The target was an FAD-dependent blue-light sensor from Burkholderiales, or possibly one domain of it: MVALSGIAYVSSAVGEQSEEALEDLLLDARQFNHEVGVTGVLLHDEGNFFQYFEGPVDGVREVYNRILKATRHRGIFELFGGTVVRRHFSDWVMGFARAPHSQILKLSQAQWKSVAATLPQGKQAPAGVALLADHWRAIARMA

The starting binder was a nanobody, numbered sequentially along its chain: QVQLVESGGGLVQPGRSLRLSCAASGYTVETFGMAWYRQAPGKQRELVASIKYFDITNYADSVKGRFTISRDNGKNTVYLQMNSLKPEDTAVYYCNVQALNYWGQGTQVTVSS

The predicted pose of the binder on its target:
Amino acid sequence: MVALSGIAYVSSAVGEQSEEALEDLLLDARQFNHEVGVTGVLLHDEGNFFQYFEGPVDGVREVYNRILKATRHRGIFELFGGTVVRRHFSDWVMGFARAPHSQILKLSQAQWKSVAATLPQGKQAPAGVALLADHWRAIARMA
Amino acid sequence: QVQLVESGGGLVQPGRSLRLSCAASGYTVETFGMAWYRQAPGKQRELVASIKYFDITNYADSVKGRFTISRDNGKNTVYLQMNSLKPEDTAVYYCNVQALNYWGQGTQVTVSS
Repeated sequence: MVALSGIAYVSSAVGEQSEEALEDLLLDARQFNHEVGVTGVLLHDEGNFFQYFEGPVDGVREVYNRILKATRHRGIFELFGGTVVRRHFSDWVMGFARAPHSQILKLSQAQWKSVAATLPQGKQAPAGVALLADHWRAIARMA
Repeated sequence: QVQLVESGGGLVQPGRSLRLSCAASGYTVETFGMAWYRQAPGKQRELVASIKYFDITNYADSVKGRFTISRDNGKNTVYLQMNSLKPEDTAVYYCNVQALNYWGQGTQVTVSS
């Protein structure tokens, strides 16, 4: 059995945010995340990032270290870090979507403040993970 | 109910050391980012040190090299080791659970000859 960790954070975007610049960022991140077994989603409005990612403890640590050193954003605010009992986004090495600012705000204010998010009984997903999963499933069906 | 209780403050001479403790109840210190802030009279509260998941730490420039944040998950406690104290470090020190925005009551640190 592989112990799993998950991390959620918000940050402020820095620098050019053109489609090409974001595609380059995603290409490097997806390659590394694949190599270390990390899955998750990244959302972007016109000034902020939200990301949730999950995977083996060592892989999540390596990805988080890269995120913390990255220059494409600043003001990283950790919403959640901890053990997770299962993957919630196993099909997505790093899913990406633009999102309204209101959605990112909703996620940053959600379940990540719930004490229940720190007591995983296998039956209680943090409310923010559930909200993100519902939103992501809606996006995936629109294609 | 989350409670944070700071302790370990006091009056010390410059150059000496103190260790502050922040004992948490109702929540596990491992899961959420923790921070120490300080507020001197007439000044804004400022971040001193923070500790994230995987024990990733960050420090204000004014304390880097002198202060160390750590946690003991077995005692559900976060610490701030303060070495080489200066009069400028005089303040009320608060611990905080960043994502939950919970604060302790504060502990006074006074550095004076």

The site spanned a helix and neighboring strands of the target. The binder's CDR2 lay against both, from helical Val57 and Leu68 to strand residues Ile7 and Glu78. CDR1 touched the target's Phe80 and Gly81, and CDR3 its Phe77 and Leu79. All structures and binding effects here were computed, and none was measured.

The first step introduced E30D/K52F, and the predicted verdict was improved binding. In CDR2, Lys52 had rested on the target's Leu68 and Glu78. Phe52 also reached Tyr64 and Ile76, suggesting that a ring suited this largely hydrophobic patch. Asp30 made no lasting contact. Nearby, the binder's Gly33 gained a backbone hydrogen bond to the target's Glu78, while some other contacts lapsed. This pair became the baseline.

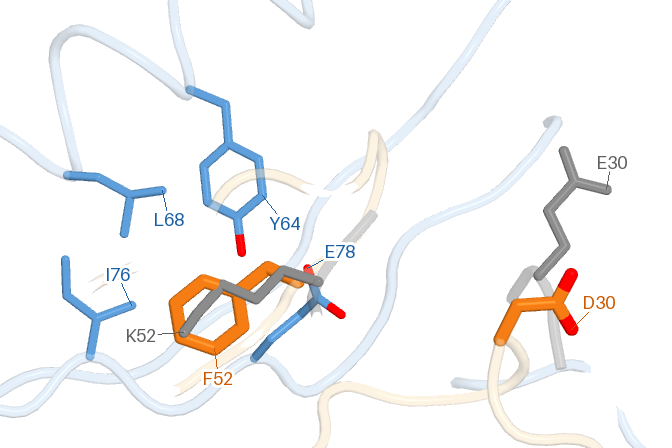
E30D/K52F near the target's Tyr64, Leu68, Ile76 and Glu78, with old side chains gray, new ones orange and target residues blue. Here and below, any dashes link polar atoms that lie close in one sampled model; the text follows the consensus of the predictions, so the two can differ.

The Y53R/F54W variant was expected to bind far less tightly than the baseline. Tyr53 had lain against the target's Ile7, Gly81 and Gly82, and Phe54 against Val57, Val60 and Arg61. The variant could not be placed reliably, so added charge and bulk were only possible explanations.

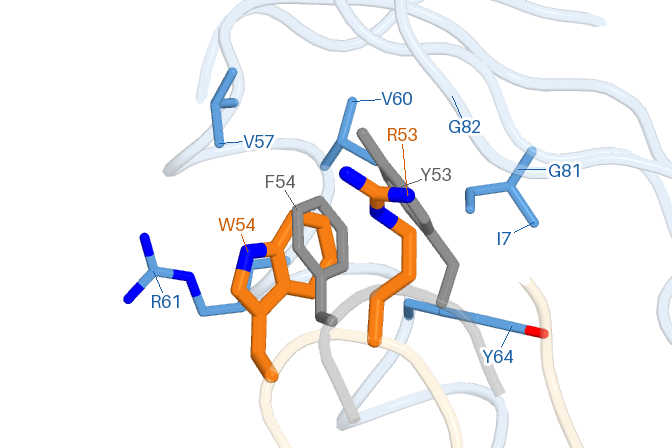
Y53R/F54W with the target's Ile7, Val57, Val60, Arg61, Gly81 and Gly82.

F32Y left predicted binding essentially unchanged. In CDR1, Phe32 had touched Lys113 in a target loop. Tyrosine added a hydrogen bond to that residue's backbone and a contact with Val115, perhaps only offsetting the cost of taking its hydroxyl out of water. The baseline stayed.

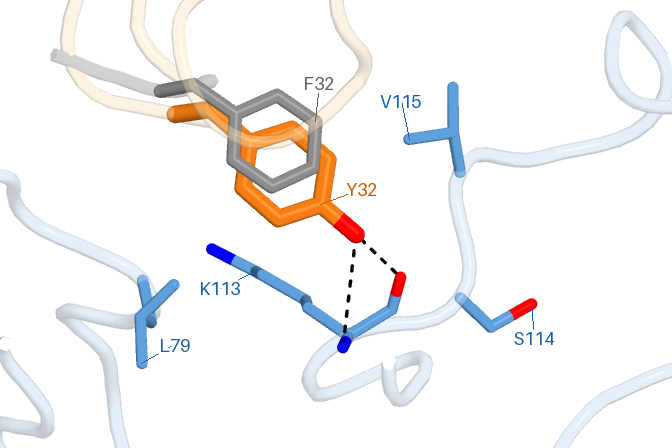
F32Y with the target's Lys113, Ser114 and Val115.

Under T31E/F52K, the modelled interface became weaker. Glu31 added a salt bridge to the target's Lys113, which threonine had simply touched, but Lys52 kept only Glu78, giving up Tyr64, Leu68 and Ile76. The lost hydrophobic packing probably outweighed the gains, and the pair was dropped.

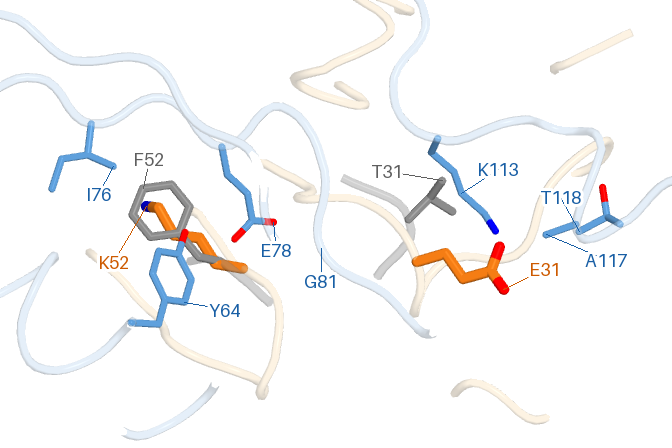
T31E/F52K with the target's Tyr64, Ile76, Glu78 and Lys113.

With F32L/Q98M, predicted engagement with the target intensified. Leu32 left the target's Lys113 and only grazed Glu78. In CDR3, Met98 kept glutamine's contact with Phe77 and added Glu78, while neighboring Ala99 regained the target's Leu79. Flexible, nonpolar methionine plausibly suited the aromatic surface, although neither replacement was tested alone. Both entered the baseline.

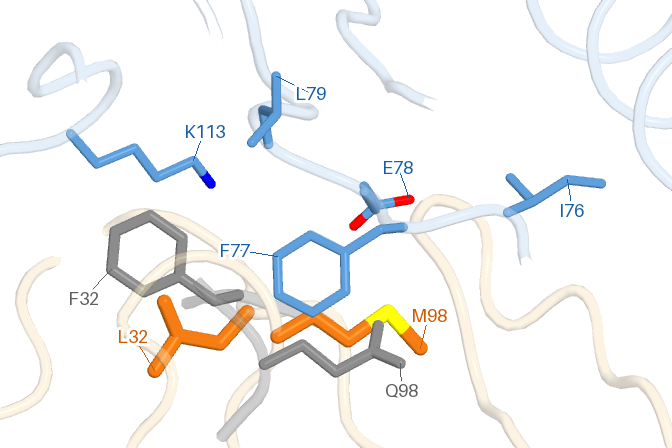
F32L/Q98M with the target's Phe77, Glu78, Leu79 and Lys113.

The next change, G33T/I56E, made the computed hold much looser. Thr33 still hydrogen-bonded to the target's Glu78, but Ala99 lost Leu79. Ile56 had covered Tyr64, Asn65 and Leu68 on the target helix, whereas Glu56 touched only Leu68. A charge on this hydrophobic surface, crowding at position 33, or both could have been responsible.

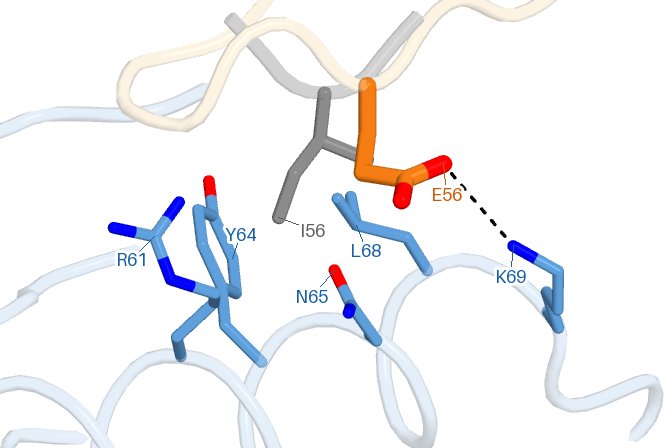
I56E with the target's Tyr64, Asn65 and Leu68.

When Y53N/L100K was introduced, the prediction was a severe impairment. Asn53 kept the backbone hydrogen bond to the target's Glu78 and traded Gly82 for Tyr64, while Phe54 lost Val57. Lys100 gave up leucine's contact with the target's Val115 and just brushed Gln111. A small amide may have been a poor substitute for the broad ring at position 53.

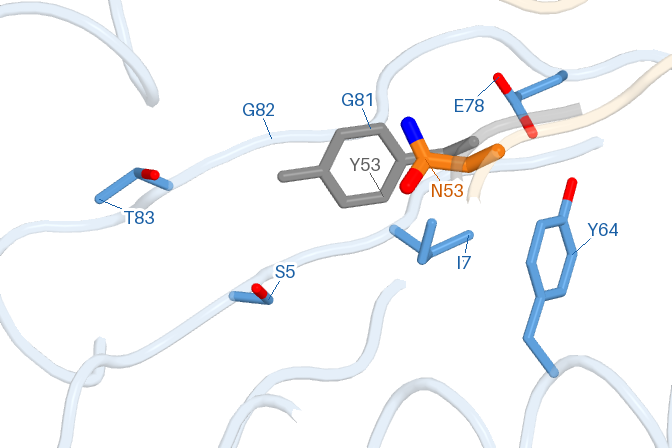
Y53N with the target's Ile7, Tyr64, Glu78, Gly81 and Gly82.

The V29E variant was expected to bind more tightly than the baseline. Val29 in CDR1 had lacked a stable partner, whereas Glu29 lay against the target's Lys113, where opposite charges may have helped. The binder's Asn58 also gained a hydrogen bond to the target's Leu68 backbone, though Thr31 lost one to Lys113. This replacement was carried forward.

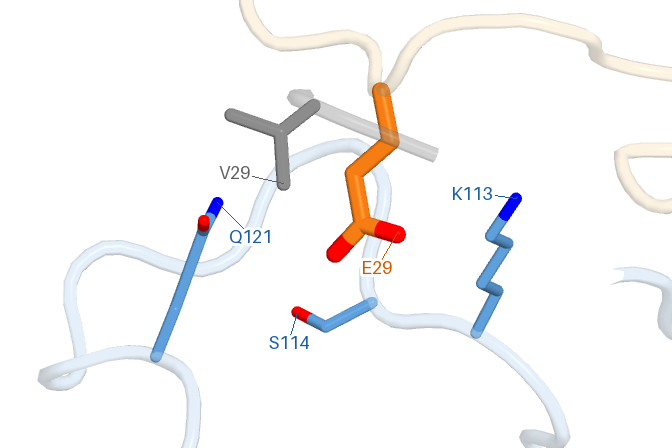
V29E with the target's Lys113 and Ser114.

Y53F/A99L weakened predicted binding. Phe53 preserved tyrosine's contacts, and Leu99 added the target's Lys113 to alanine's contact with Leu79. The contacts did not explain the decline, which could have come from the missing hydroxyl or the extra bulk in CDR3.

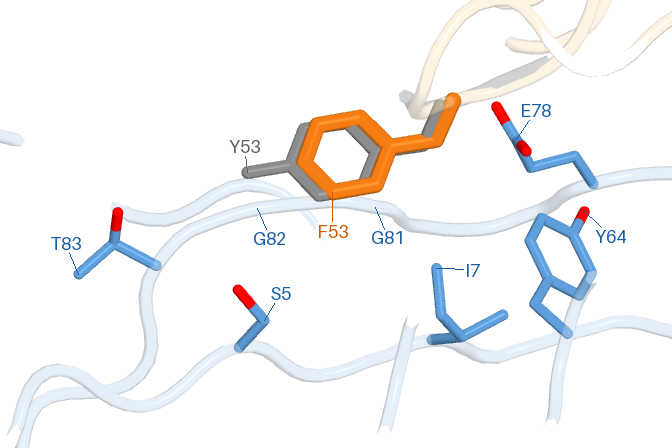
Y53F with the target's Ile7, Glu78, Gly81 and Gly82.

Under Y53H/F54Q, the modelled interface became far weaker. No dependable binding arrangement emerged. Smaller, more polar side chains presumably could not replace the two rings against the target's Ile7 and helical valines.

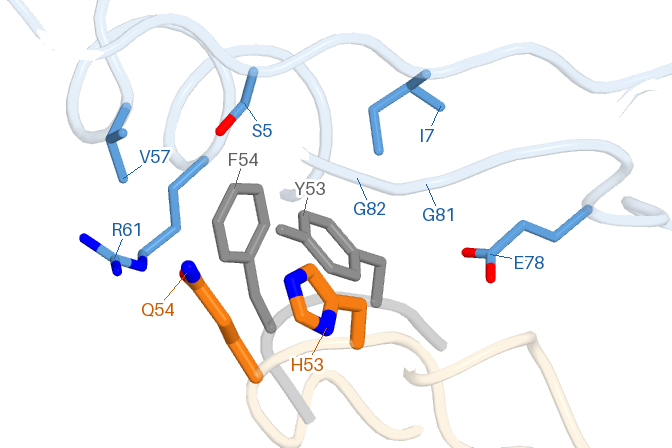
Y53H/F54Q laid onto the baseline's pose, with the target's Ile7, Val57, Arg61 and Gly81.

With G33Y, predicted engagement faded sharply. Tyr33 touched the target's Phe77 and Glu78 but lost glycine's backbone hydrogen bond to Glu78. This lone replacement suggested that a bulky ring kept the binder's backbone from settling against the strand.

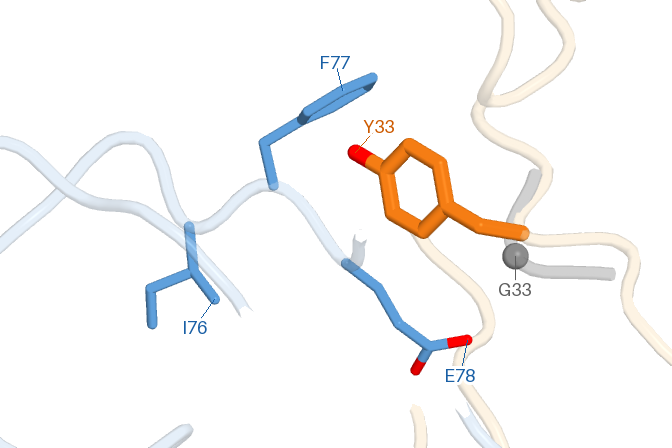
G33Y with the target's Phe77 and Glu78.

The following change, T31E/L100G, tightened the computed hold. Thr31 had skimmed the target's Gly81 and Lys113, and Glu31 only skimmed Glu78, without the salt bridge seen earlier. Neither leucine nor glycine at position 100 had a persistent partner at this stage. The contacts left the gain unexplained, and the pair joined the baseline.

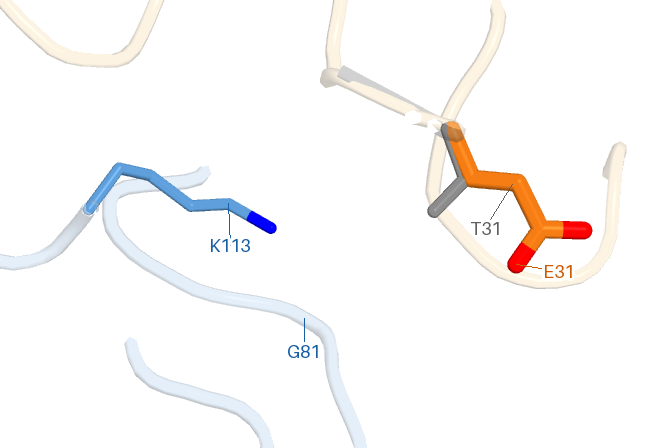
T31E with the target's Gly81 and Lys113.

When E29N/N58D was introduced, the predicted verdict was no real change. Asn29 loosened glutamate's contacts with the target's Lys113 and Ser114 and lost a hydrogen bond to the Ser114 backbone. Asp58 lost asparagine's bond to Leu68. These interactions were apparently dispensable in this setting, and the baseline stood.

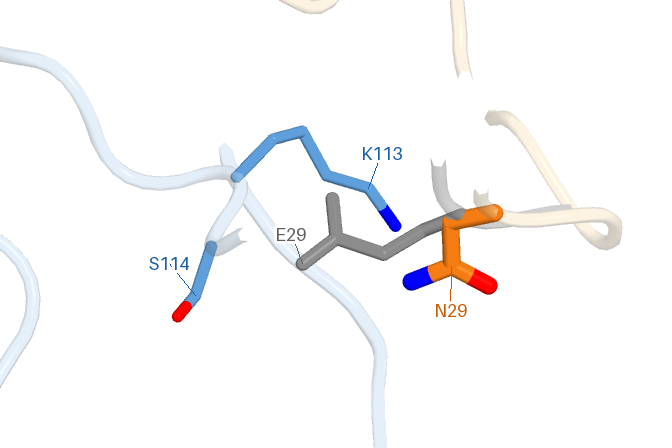
E29N with the target's Lys113 and Ser114.

The G33R/M98N variant was expected to bind less tightly than the baseline. Arg33 retained the backbone hydrogen bond to the target's Glu78. Asn98 stayed on Phe77 but swapped methionine's packing against Glu78 for a hydrogen bond to its backbone. Despite gains elsewhere, Phe52 lost the target's Tyr64, hinting that the fit had shifted unfavorably.

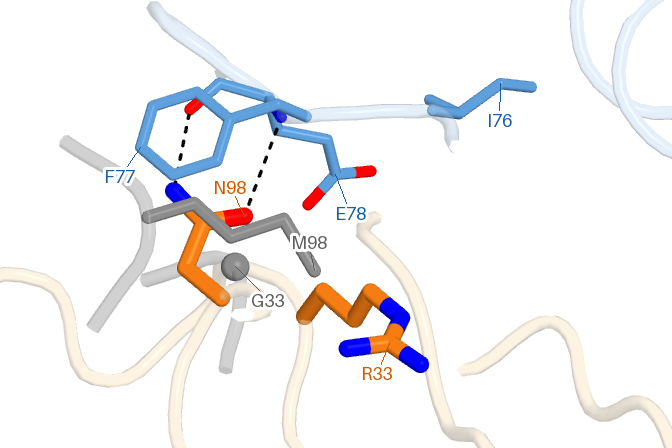
G33R/M98N with the target's Ile76, Phe77 and Glu78.

G26S/Y27F left predicted binding about the same. Gly26 had scarcely reached the target's Val115, and Tyr27 had rested on Lys113 and Val115. Neither new residue held a contact, suggesting that this edge of CDR1 contributed little. The pair was not kept.

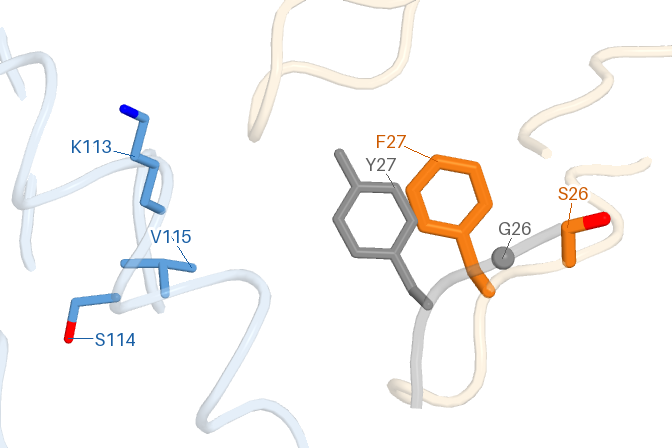
G26S/Y27F with the target's Lys113, Ser114 and Val115.

Under F52I/F54M, the modelled interface became much weaker. Ile52 lost the target's Ile76, Met54 still met Val57, Val60 and Arg61, and Ile56 lost Asn65. Although Tyr53 gained a hydrogen bond to the target's Ser5, the baseline stayed. Both replacements were hydrophobic, so the size and flat shape of one or both rings probably mattered.

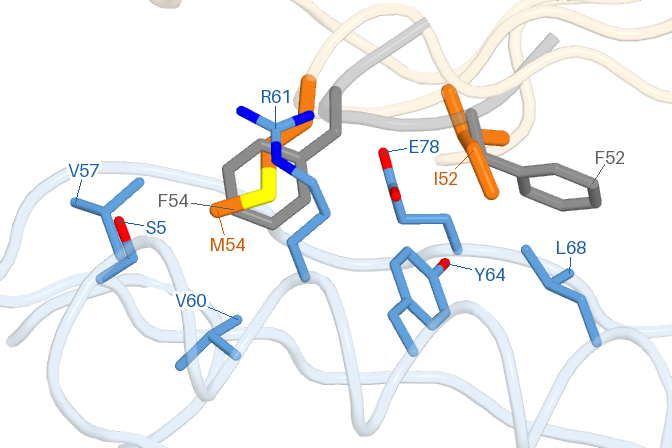
F52I/F54M with the target's Val57, Val60, Arg61, Tyr64 and Leu68.

The best design carried V29E/E30D/T31E/F32L/K52F/Q98M/L100G. It had a confidently modelled interface and was predicted to bind far better than the start: QVQLVESGGGLVQPGRSLRLSCAASGYTEDELGMAWYRQAPGKQRELVASIFYFDITNYADSVKGRFTISRDNGKNTVYLQMNSLKPEDTAVYYCNVMAGNYWGQGTQVTVSS

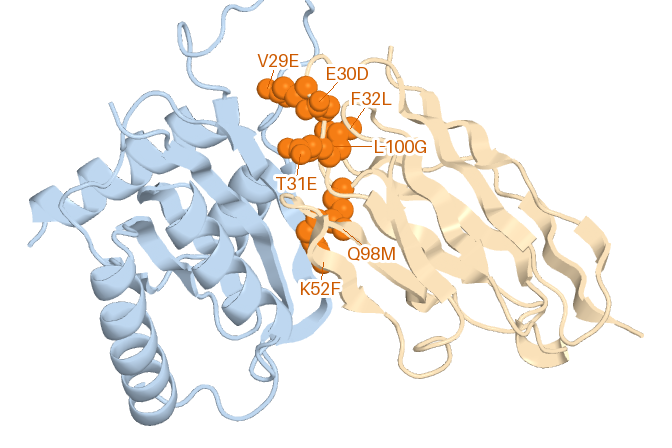
The final complex, with the target pale blue, the binder pale orange and changed side chains as orange spheres.

Overall, the predictions favored an aromatic CDR2 covering the target's helix and strands: Phe52 against Tyr64, Leu68 and Ile76, Tyr53 against Ile7, Gly81 and Gly82, and Phe54 against Val57, Val60 and Arg61. Beside them, they favored hydrophobic Ile56 on the helix, Met98 on the target's Phe77, and glycine at position 33 with its backbone bonded to Glu78. Most of these preferences came from paired replacements, so individual contributions remained uncertain.

At the target's Lys113 loop, glutamate at binder position 29 was favored over valine, although a variant with asparagine did about as well. The predictions argued against adding a side chain at position 33, putting a charge at 56, or exchanging the CDR2 rings for polar or aliphatic residues. An extra hydrogen bond or salt bridge was not enough to make up for disturbing this core.